# Substitutions in a minibinder against the regulatory protein AsnC

The target was the regulatory protein AsnC from Actinomycetes, possibly a single domain of it: MLNIDQLDVELLRLLERDARTGVVELSTTLGISRNTVQARIRRLEESGLISGYRPEFDLTKAGLVVQAFIALETEQDSLKKIIEQLVAIPQVLEVHVITGREDLLVRVATATQPDLQMLVERIVGFAGVVHSNTALTLTTPVPHRAVPPLADMAKDTGWGRSTAAPRG

The starting design was a 65-residue minibinder: NSNEIASVEIDAETDSFEDAAERLEEAFAESSYVVITVSIDNDPDDIEFFNRVLDVIFELLEEYQ

Predicted complex (target, then binder):
């Protein structure tokens, strides 16, 4: 398991806020050498903890203002086929296999109410879909984020500025 | 009371459109935050019910938000 320390967390925190933050600014802000910044980032990338870099989008500004979660109950042995059909729909943002009555949780975004209605009708019409439950998304007070749990995991670790933690 | 969170769970199997619409109107009038779910089966009557209920929800969202 990759062991991250408080320096790693602060580096990740700055990058989550603005991934375009350059090595010089990171070095200055954290009070460490540019070589140390680069080595830490490379290690986090090579480990796969940093899995990539991508812009963050505000779909509401793009006009995709109708958002919902659709939970689907499916017939036995239909799950894989239904997932494949969902992947083909541009308005489907995420698909999760879940436990309970429903088998899938689908996050969607559409531009208009009629688009959501058509989308639900299409999805419910897939062979093997028995039941659906649509929950409209009113607000998203906490958007997707990853650093807080990483920071919690590292809260009792050293800062690492003096390389005091390299043996541990 | 206007700061209450209301939850409106609508199920095409057990609710009439008229009852669902009434419950939605009451929730929006009395609560600051309304959580809405709509459950349907894969049949044409349930699709029609869904569409009518969504029409009411979005009319209320426009009126209250």
């Amino acid at each position: 398991m990759l062991n991250i320390d408080q320096l790693d967390v602060e580096l990740l925190r700055l990058l989550e806020r603005d991934a375009r933050t350059g090595v010089v600014e990171l070095s200055t802000t954290l009070g460490i050498s540019r070589n140390t910044v680069q080595a830490r980032i490379r290690r986090l990338e090579e480990s796969g903890l940093i899995s990539g870099y991508r812009p963050e989008f505000d779909l509401t500004k793009a006009g995709l203002v109708v958002q919902a979660f659709i939970a689907l109950e499916t017939e036995q042995d239909s799950l894989k086929k239904i997932i494949e059909q969902l992947v083909a729909i541009p308005q489907v943002l995420e698909v999760h296999v879940i436990t309970g009555r429903e088998d899938l949780l689908v996050r969607v975004a559409t531009a208009t109410q009629p688009d959501l209605q058509m989308l639900v009708e299409r999805i419910v019409g897939f062979a093997g879909v028995v039941h659906s439950n649509t929950a409209l998304t009113l607000t998203t007070p906490v958007p997707h984020r990853a650093v807080p749990p990483l920071a919690d995991m590292a809260k009792d670790t050293g800062w690492g500025r003096s390389t005091a933690a390299p043996r541990g | 009371n206007s700061n209450e969170i209301a939850s409106v769970e609508i199920d095409a199997e057990t609710d009439s459109f008229e009852d669902a619409a009434e419950r939605l109107e009451e929730a929006f009038a009395e609560s600051s935050y309304v959580v809405i779910t709509v459950s349907i089966d894969n049949d044409p009557d349930d699709i029609e019910f869904f569409n009518r209920v969504l029409d009411v929800i979005f009319e209320l969202l426009e009126e209250y938000q």

The site had two parts. The binder's second strand paired with a target strand, with backbone hydrogen bonds joining binder I36, V38 and I40 to target L136, T134 and S132, respectively. Alongside it, the binder's second helix lay against that strand and the target helix carrying Q113, Q117 and V120.

All structures and binding changes described here were predicted by a computational model, not observed in an experiment. Each variant was made from the best design so far, called the parent, and compared with it.

## The pairing strand and the loops

V34A left predicted affinity about the same. This binder loop residue only grazed target L138, as valine or as alanine, so shortening it gave up little at the interface. The starting design remained the parent.

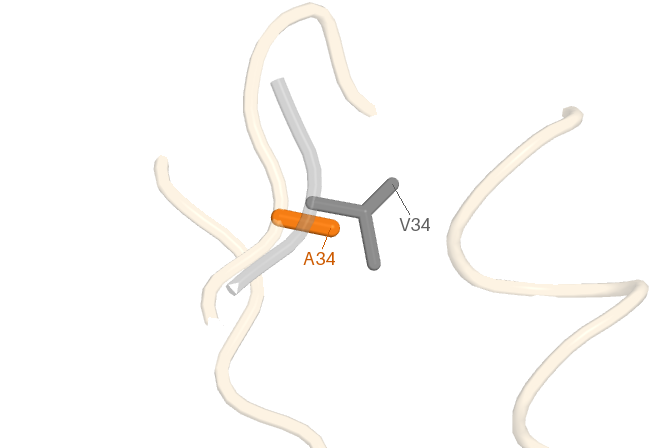
V34A, with the old side chain in gray and the new in orange; target residues, blue in other close-ups, are too distant to be drawn. These views use one predicted model apiece and draw its polar contacts as dashes; the text goes by what most predictions agree on, which may be fewer bonds.

T37N+D41Y was neither favored nor disfavored by the calculation and was not kept. On the binder strand, N37 retained the packing against target A135 and also reached N133. Y41 exchanged the aspartate's hydrogen bond to target H131 for one to R101, and rested against V130 and H131. However, binder I40 lost its backbone hydrogen bond to target H131, and binder N42 its bond to the backbone of target V129, so gains and losses may have cancelled.

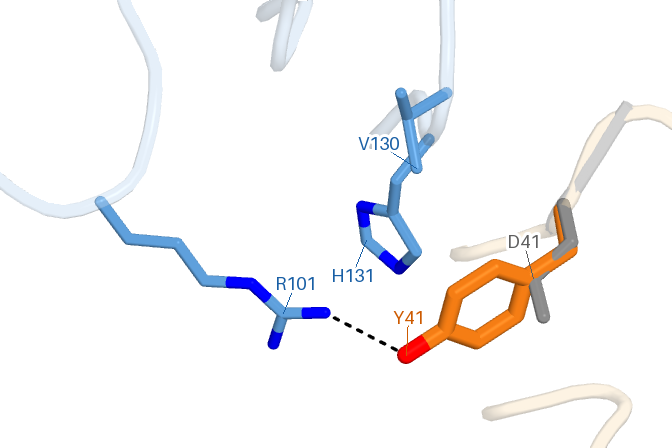
D41Y, shown with target R101, V130 and H131.

S16T made no appreciable difference to predicted affinity, and the parent stayed. Neither serine nor threonine at this binder loop position held a steady contact with the target. A backbone hydrogen bond between binder N42 and target V130 disappeared, at no evident cost.

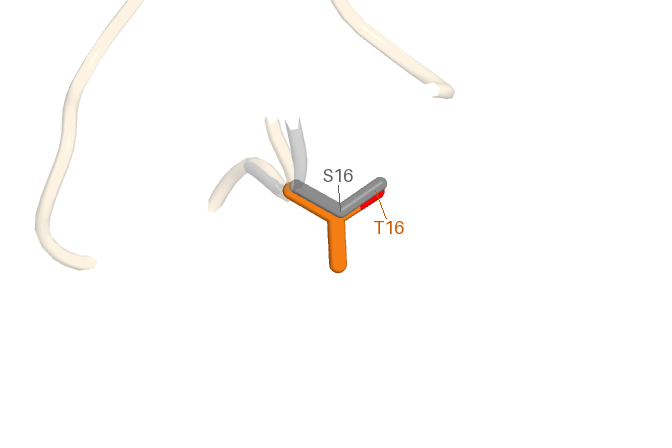
S16T, with no target residue near enough to be drawn.

## Where the helix and strand meet the target

F50Y was strongly disfavored by the calculation. In the parent, this phenylalanine on the binder helix sat against target Q117, V120 and T134, whereas the variant could not be placed on the target with confidence. Tyrosine adds only a hydroxyl, which suggests that the site lacked either room or a hydrogen-bonding partner at the tip of the ring.

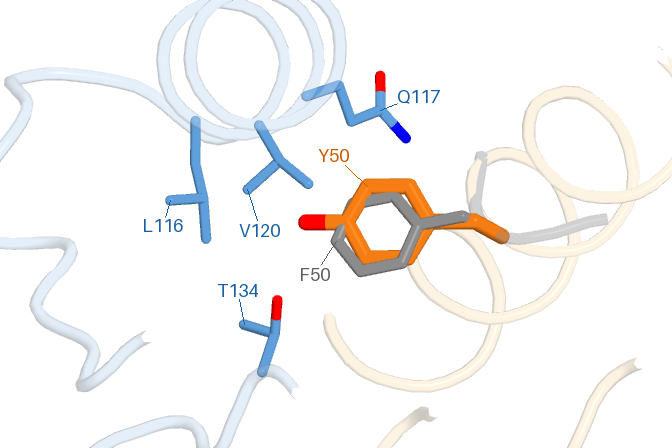
F50Y among target L116, Q117, V120 and T134.

V38Y+N51T was much less likely to bind, by the model. Binder V38 had paired through its backbone with target T134, while N51 on the binder helix had packed against target Q117 and made a backbone hydrogen bond to it. No reliable bound arrangement emerged for the variant. A bulky tyrosine could have crowded the paired strands, and a β-branched threonine could have strained the helix, but their effects could not be separated.

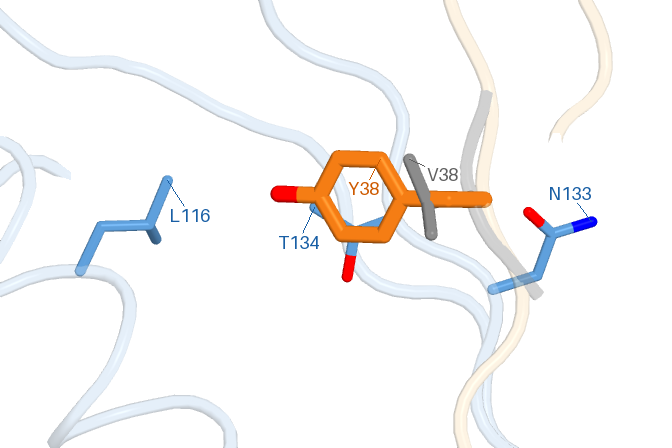
V38Y beside target L116, N133 and T134.

Y33V gave about the same predicted affinity as the parent and was not adopted. The tyrosine in this binder loop had brushed target T139, and the valine brushed L138 instead. The large ring apparently contributed little to the interface.

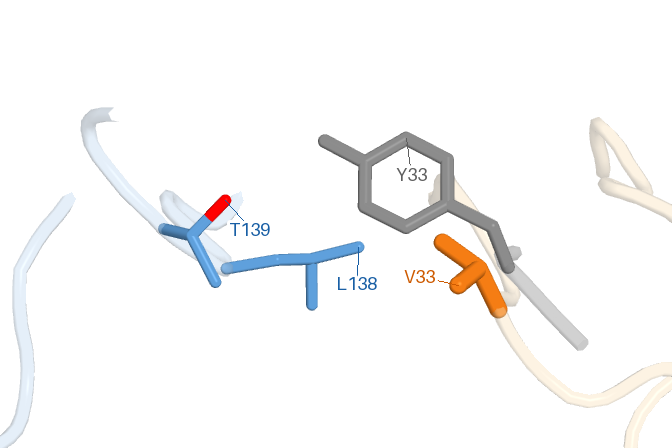
Y33V, shown with target L138 and T139.

Y33V+L54I was favored by the calculation and became the parent. Binder V33 again made only glancing contact with target L138. On the binder helix, L54 had packed against target L116 and Q117, and I54 lay against Q113 and Q117. Since Y33V alone had been neutral, the gain pointed to L54I, at least in this background. Isoleucine is about as large and hydrophobic as leucine but branches closer to the backbone, a shape that may have better fitted the aliphatic parts of those glutamines.

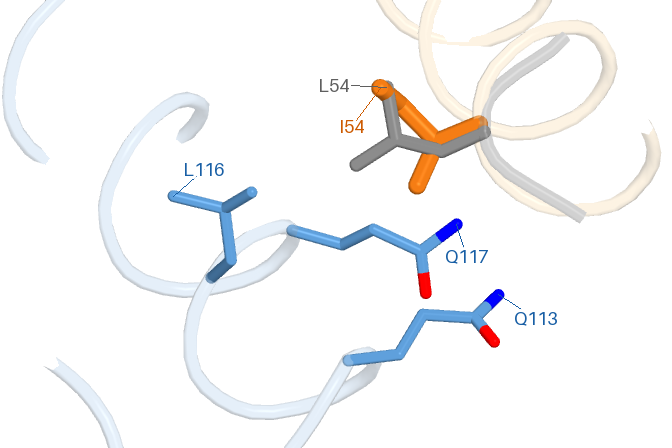
L54I with target Q113, L116 and Q117.

F50W lowered predicted affinity sharply relative to the new parent. The tryptophan kept the phenylalanine's contacts with target Q117, V120 and T134 and added L116, so the contacts alone did not explain the drop. The larger ring system may have fitted poorly in a space suited to a plain phenyl ring.

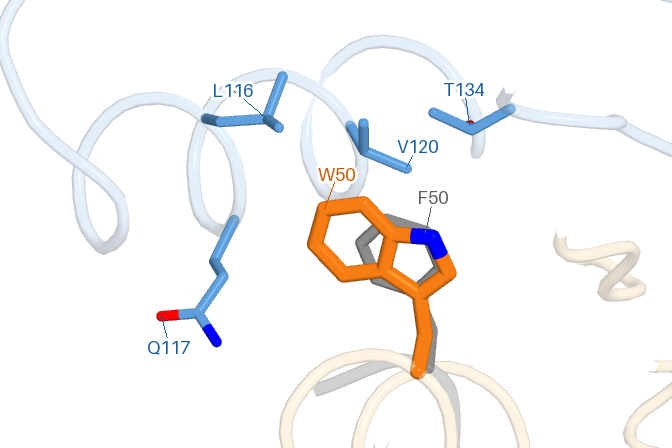
F50W among target L116, Q117, V120 and T134.

I54N was heavily disfavored by the calculation. The asparagine still touched target Q117 but no longer packed against Q113, and a new hydrogen bond from binder N42 to the backbone of target V124 did not compensate. With both leucine and isoleucine faring better, position 54 seemed to need a nonpolar side chain, even though its glutamine neighbors on the target had polar tips.

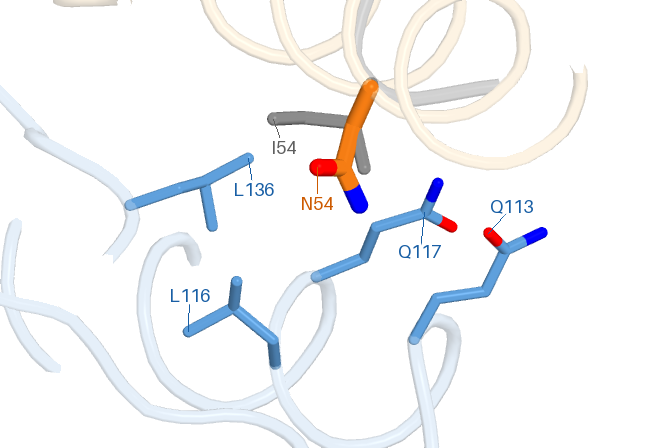
I54N, shown with target Q113, L116, Q117 and L136.

## Side chains along the strand and the helix's polar contacts

V35A raised predicted affinity and was carried forward with Y33V and L54I. This residue at the start of the binder strand only skimmed target L138 before and after, so the contacts offered no explanation. A smaller side chain might have let the end of the strand settle more comfortably.

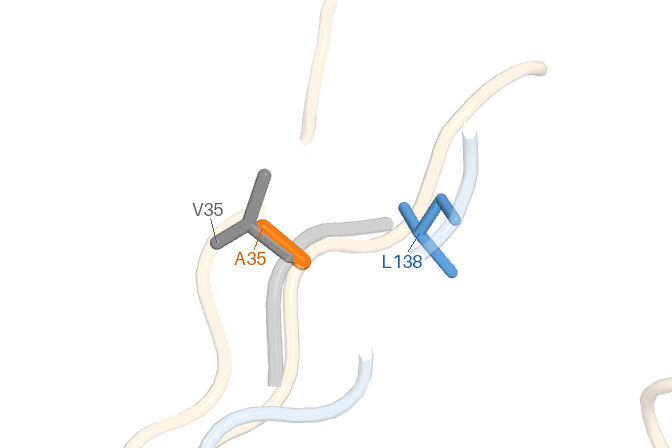
V35A next to target L138.

S39G was about as likely to bind as the parent, by the model, and was not retained. Removing the serine hydroxyl from the binder strand cost a hydrogen bond to target N133, leaving glycine in faint contact with H131, S132 and N133. Binder D11 gained a hydrogen bond to target H131. Either that offset the loss or the serine's bond had been worth little.

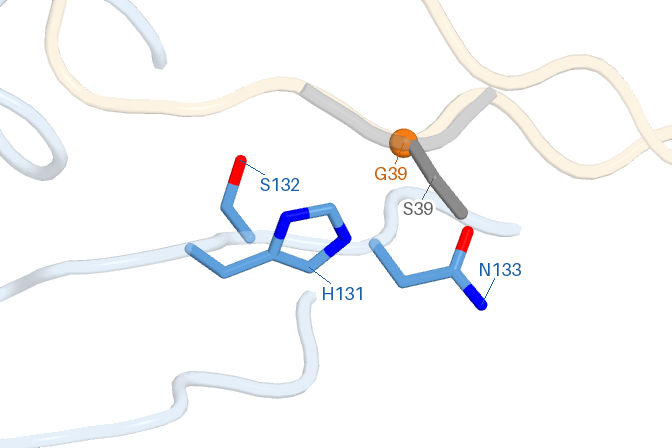
S39G across from target H131, S132 and N133.

With T37Q, predicted affinity was essentially unchanged, so the binder strand kept its threonine. The longer glutamine preserved the packing against target A135 and added a hydrogen bond to N133. Such a bond may have brought little net benefit because polar groups must give up bonds to water to form it.

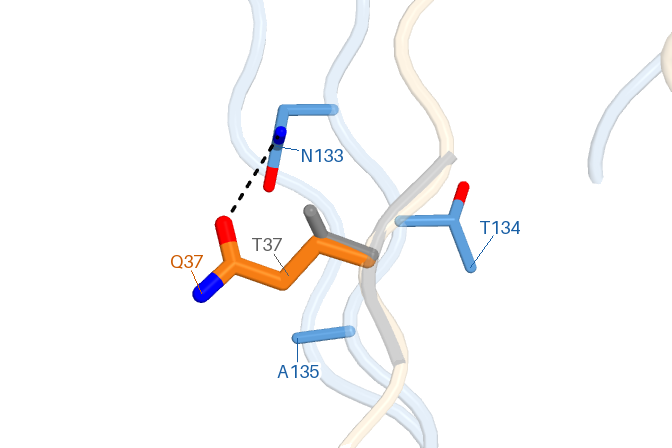
T37Q with target N133, T134 and A135.

N51F+D55L made binding far less likely, by the model. On the parent's helix, N51 had engaged target Q117, and D55 had hydrogen-bonded to target Q113 and Q117. The variant had no dependable placement on the target. Hydrophobic side chains cannot hydrogen-bond to glutamine amides, and the phenylalanine also added bulk, so lost polar pairing and crowding were both plausible causes. Neither substitution was tested alone.

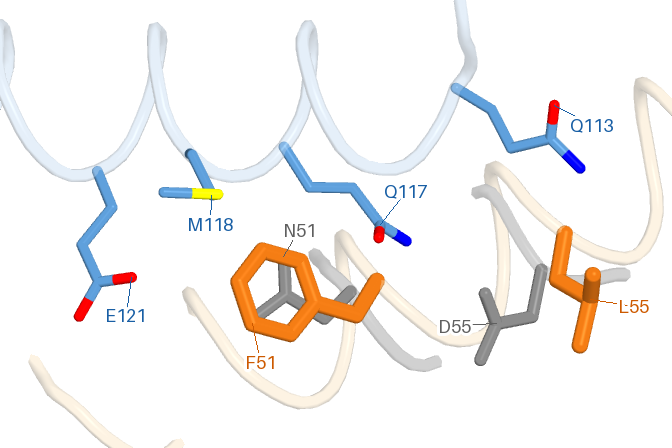
N51F+D55L, shown with target Q113, Q117, M118 and E121.

## The ends of the pairing strand

V34T was favored by the calculation and joined the parent. Like valine, threonine in this binder loop hardly reached target L138, but binder I36 and L61 now both packed against that leucine. Threonine keeps valine's branched shape while replacing a methyl with a hydroxyl. Since alanine here had been neutral in an earlier parent, the benefit may have come from a local adjustment, specific to threonine, that brought hydrophobic neighbors onto the target.

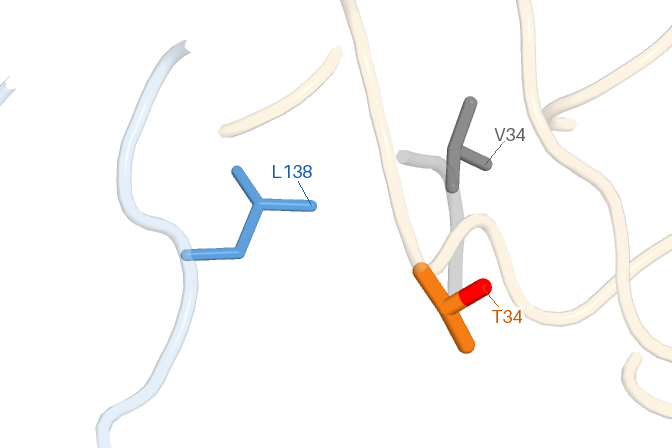
V34T next to target L138.

A35P+T37S gave a much lower predicted affinity. Binder position 35 lost its light touch on target L138, position 37 lost its packing against target A135, and the strand slipped by two residues. Binder V38 took over from I36 in pairing with target L136, binder I40 paired with target T134, and binder S39 left target N133 for A135. Proline lacks a backbone NH and fits poorly in most strands, while serine favors strands less than threonine does. Either or both could have unsettled the original register.

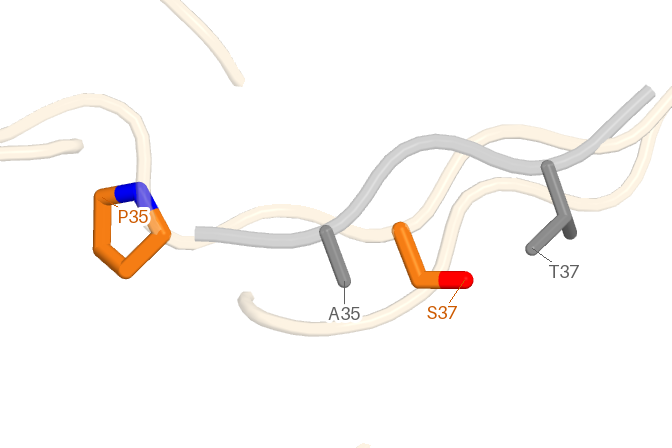
A35P+T37S, with the old binder laid onto the new pose and no target residue close enough to be drawn.

I40Q was disfavored by a wide margin in the calculation. Its backbone hydrogen bonds to target H131 and S132 survived, but other contacts loosened. Binder S39 went from hydrogen bonding with target N133 to merely packing against it, and binder N42 and F50 lost their packing against target V130 and Q117, respectively. Position 40 lay near target V120 and V124, so a polar amide in those greasy surroundings probably disturbed the fit.

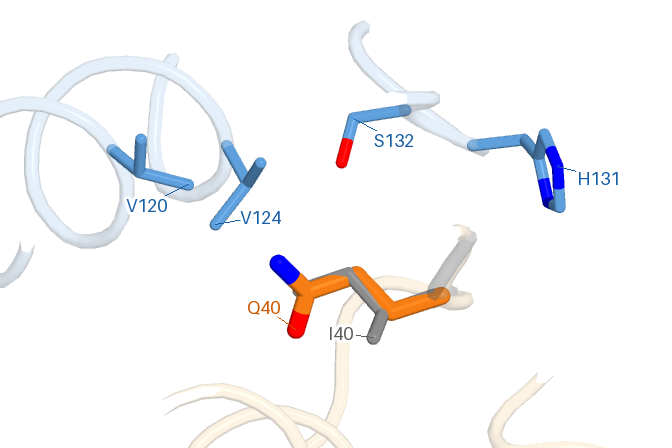
I40Q with target V120, V124, H131 and S132.

## The helix opposite target V120

F50N lowered predicted affinity greatly. Where phenylalanine had spanned target Q117, V120 and T134, the small, polar asparagine scarcely reached V120. Binder N42 gained packing against target V124, but that apparently could not replace the surface the ring had covered.

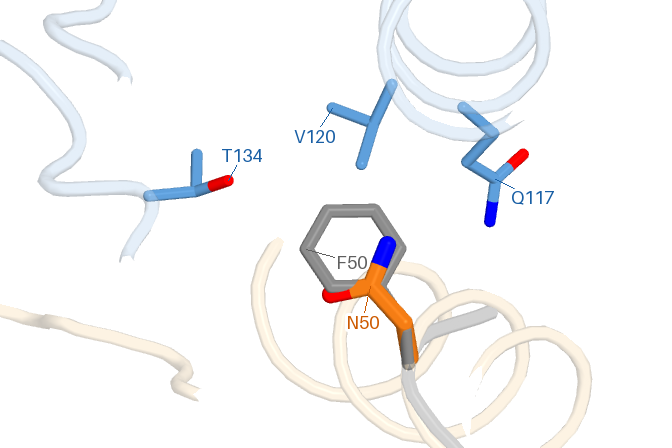
F50N, shown with target Q117, V120 and T134.

F50H was less likely to bind, by the model, though the penalty was smaller than for the other substitutions at this position. Histidine stayed against target V120 and hydrogen-bonded to T134 but lost the contact with Q117, while binder N42 again picked up target V124. A compact aromatic ring seemed to preserve part of phenylalanine's role, yet it was probably too small and polar to do the whole job.

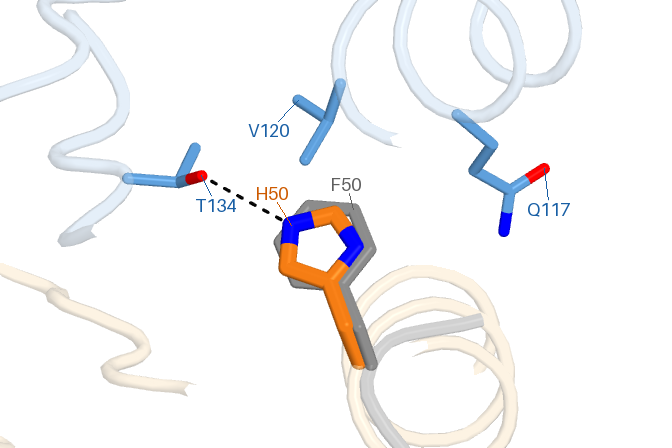
F50H beside target Q117, V120 and T134.

## The interface as a whole

The best design was Y33V+V34T+V35A+L54I, with a confidently modelled interface and a predicted affinity far higher than that of the starting design.

Its sequence was: NSNEIASVEIDAETDSFEDAAERLEEAFAESSVTAITVSIDNDPDDIEFFNRVIDVIFELLEEYQ

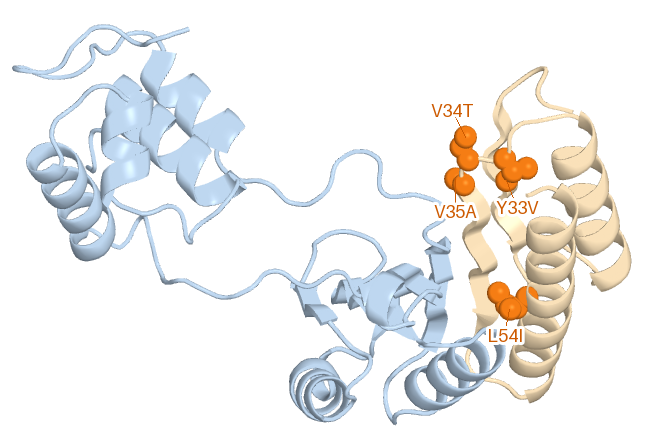
The whole final complex, with the target in pale blue, the binder in pale orange and the side chains of Y33V+V34T+V35A+L54I as orange spheres.

The predictions favored a binder strand held in register, with I36, V38 and I40 paired to target L136, T134 and S132, and a hydrophobic side chain at position 40. On the binder helix, they favored phenylalanine at 50 over every larger or more polar replacement tried, and isoleucine at 54 against target Q113 and Q117. Binder N51 and D55 supplied polar contacts to those glutamines. Binder I47, I57 and F58 added packing but were never varied.

Near target L138, the calculation preferred threonine at binder position 34 and a small alanine at 35, with binder I36 and L61 doing the actual packing. It was more tolerant at binder positions 16, 33, 37, 39 and 41, where new hydrogen bonds from 37 or 41 brought no predicted gain. The changes to avoid, by the model, were replacing F50, putting a polar amide at 40 or 54, and the combinations V38Y+N51T, N51F+D55L and A35P+T37S.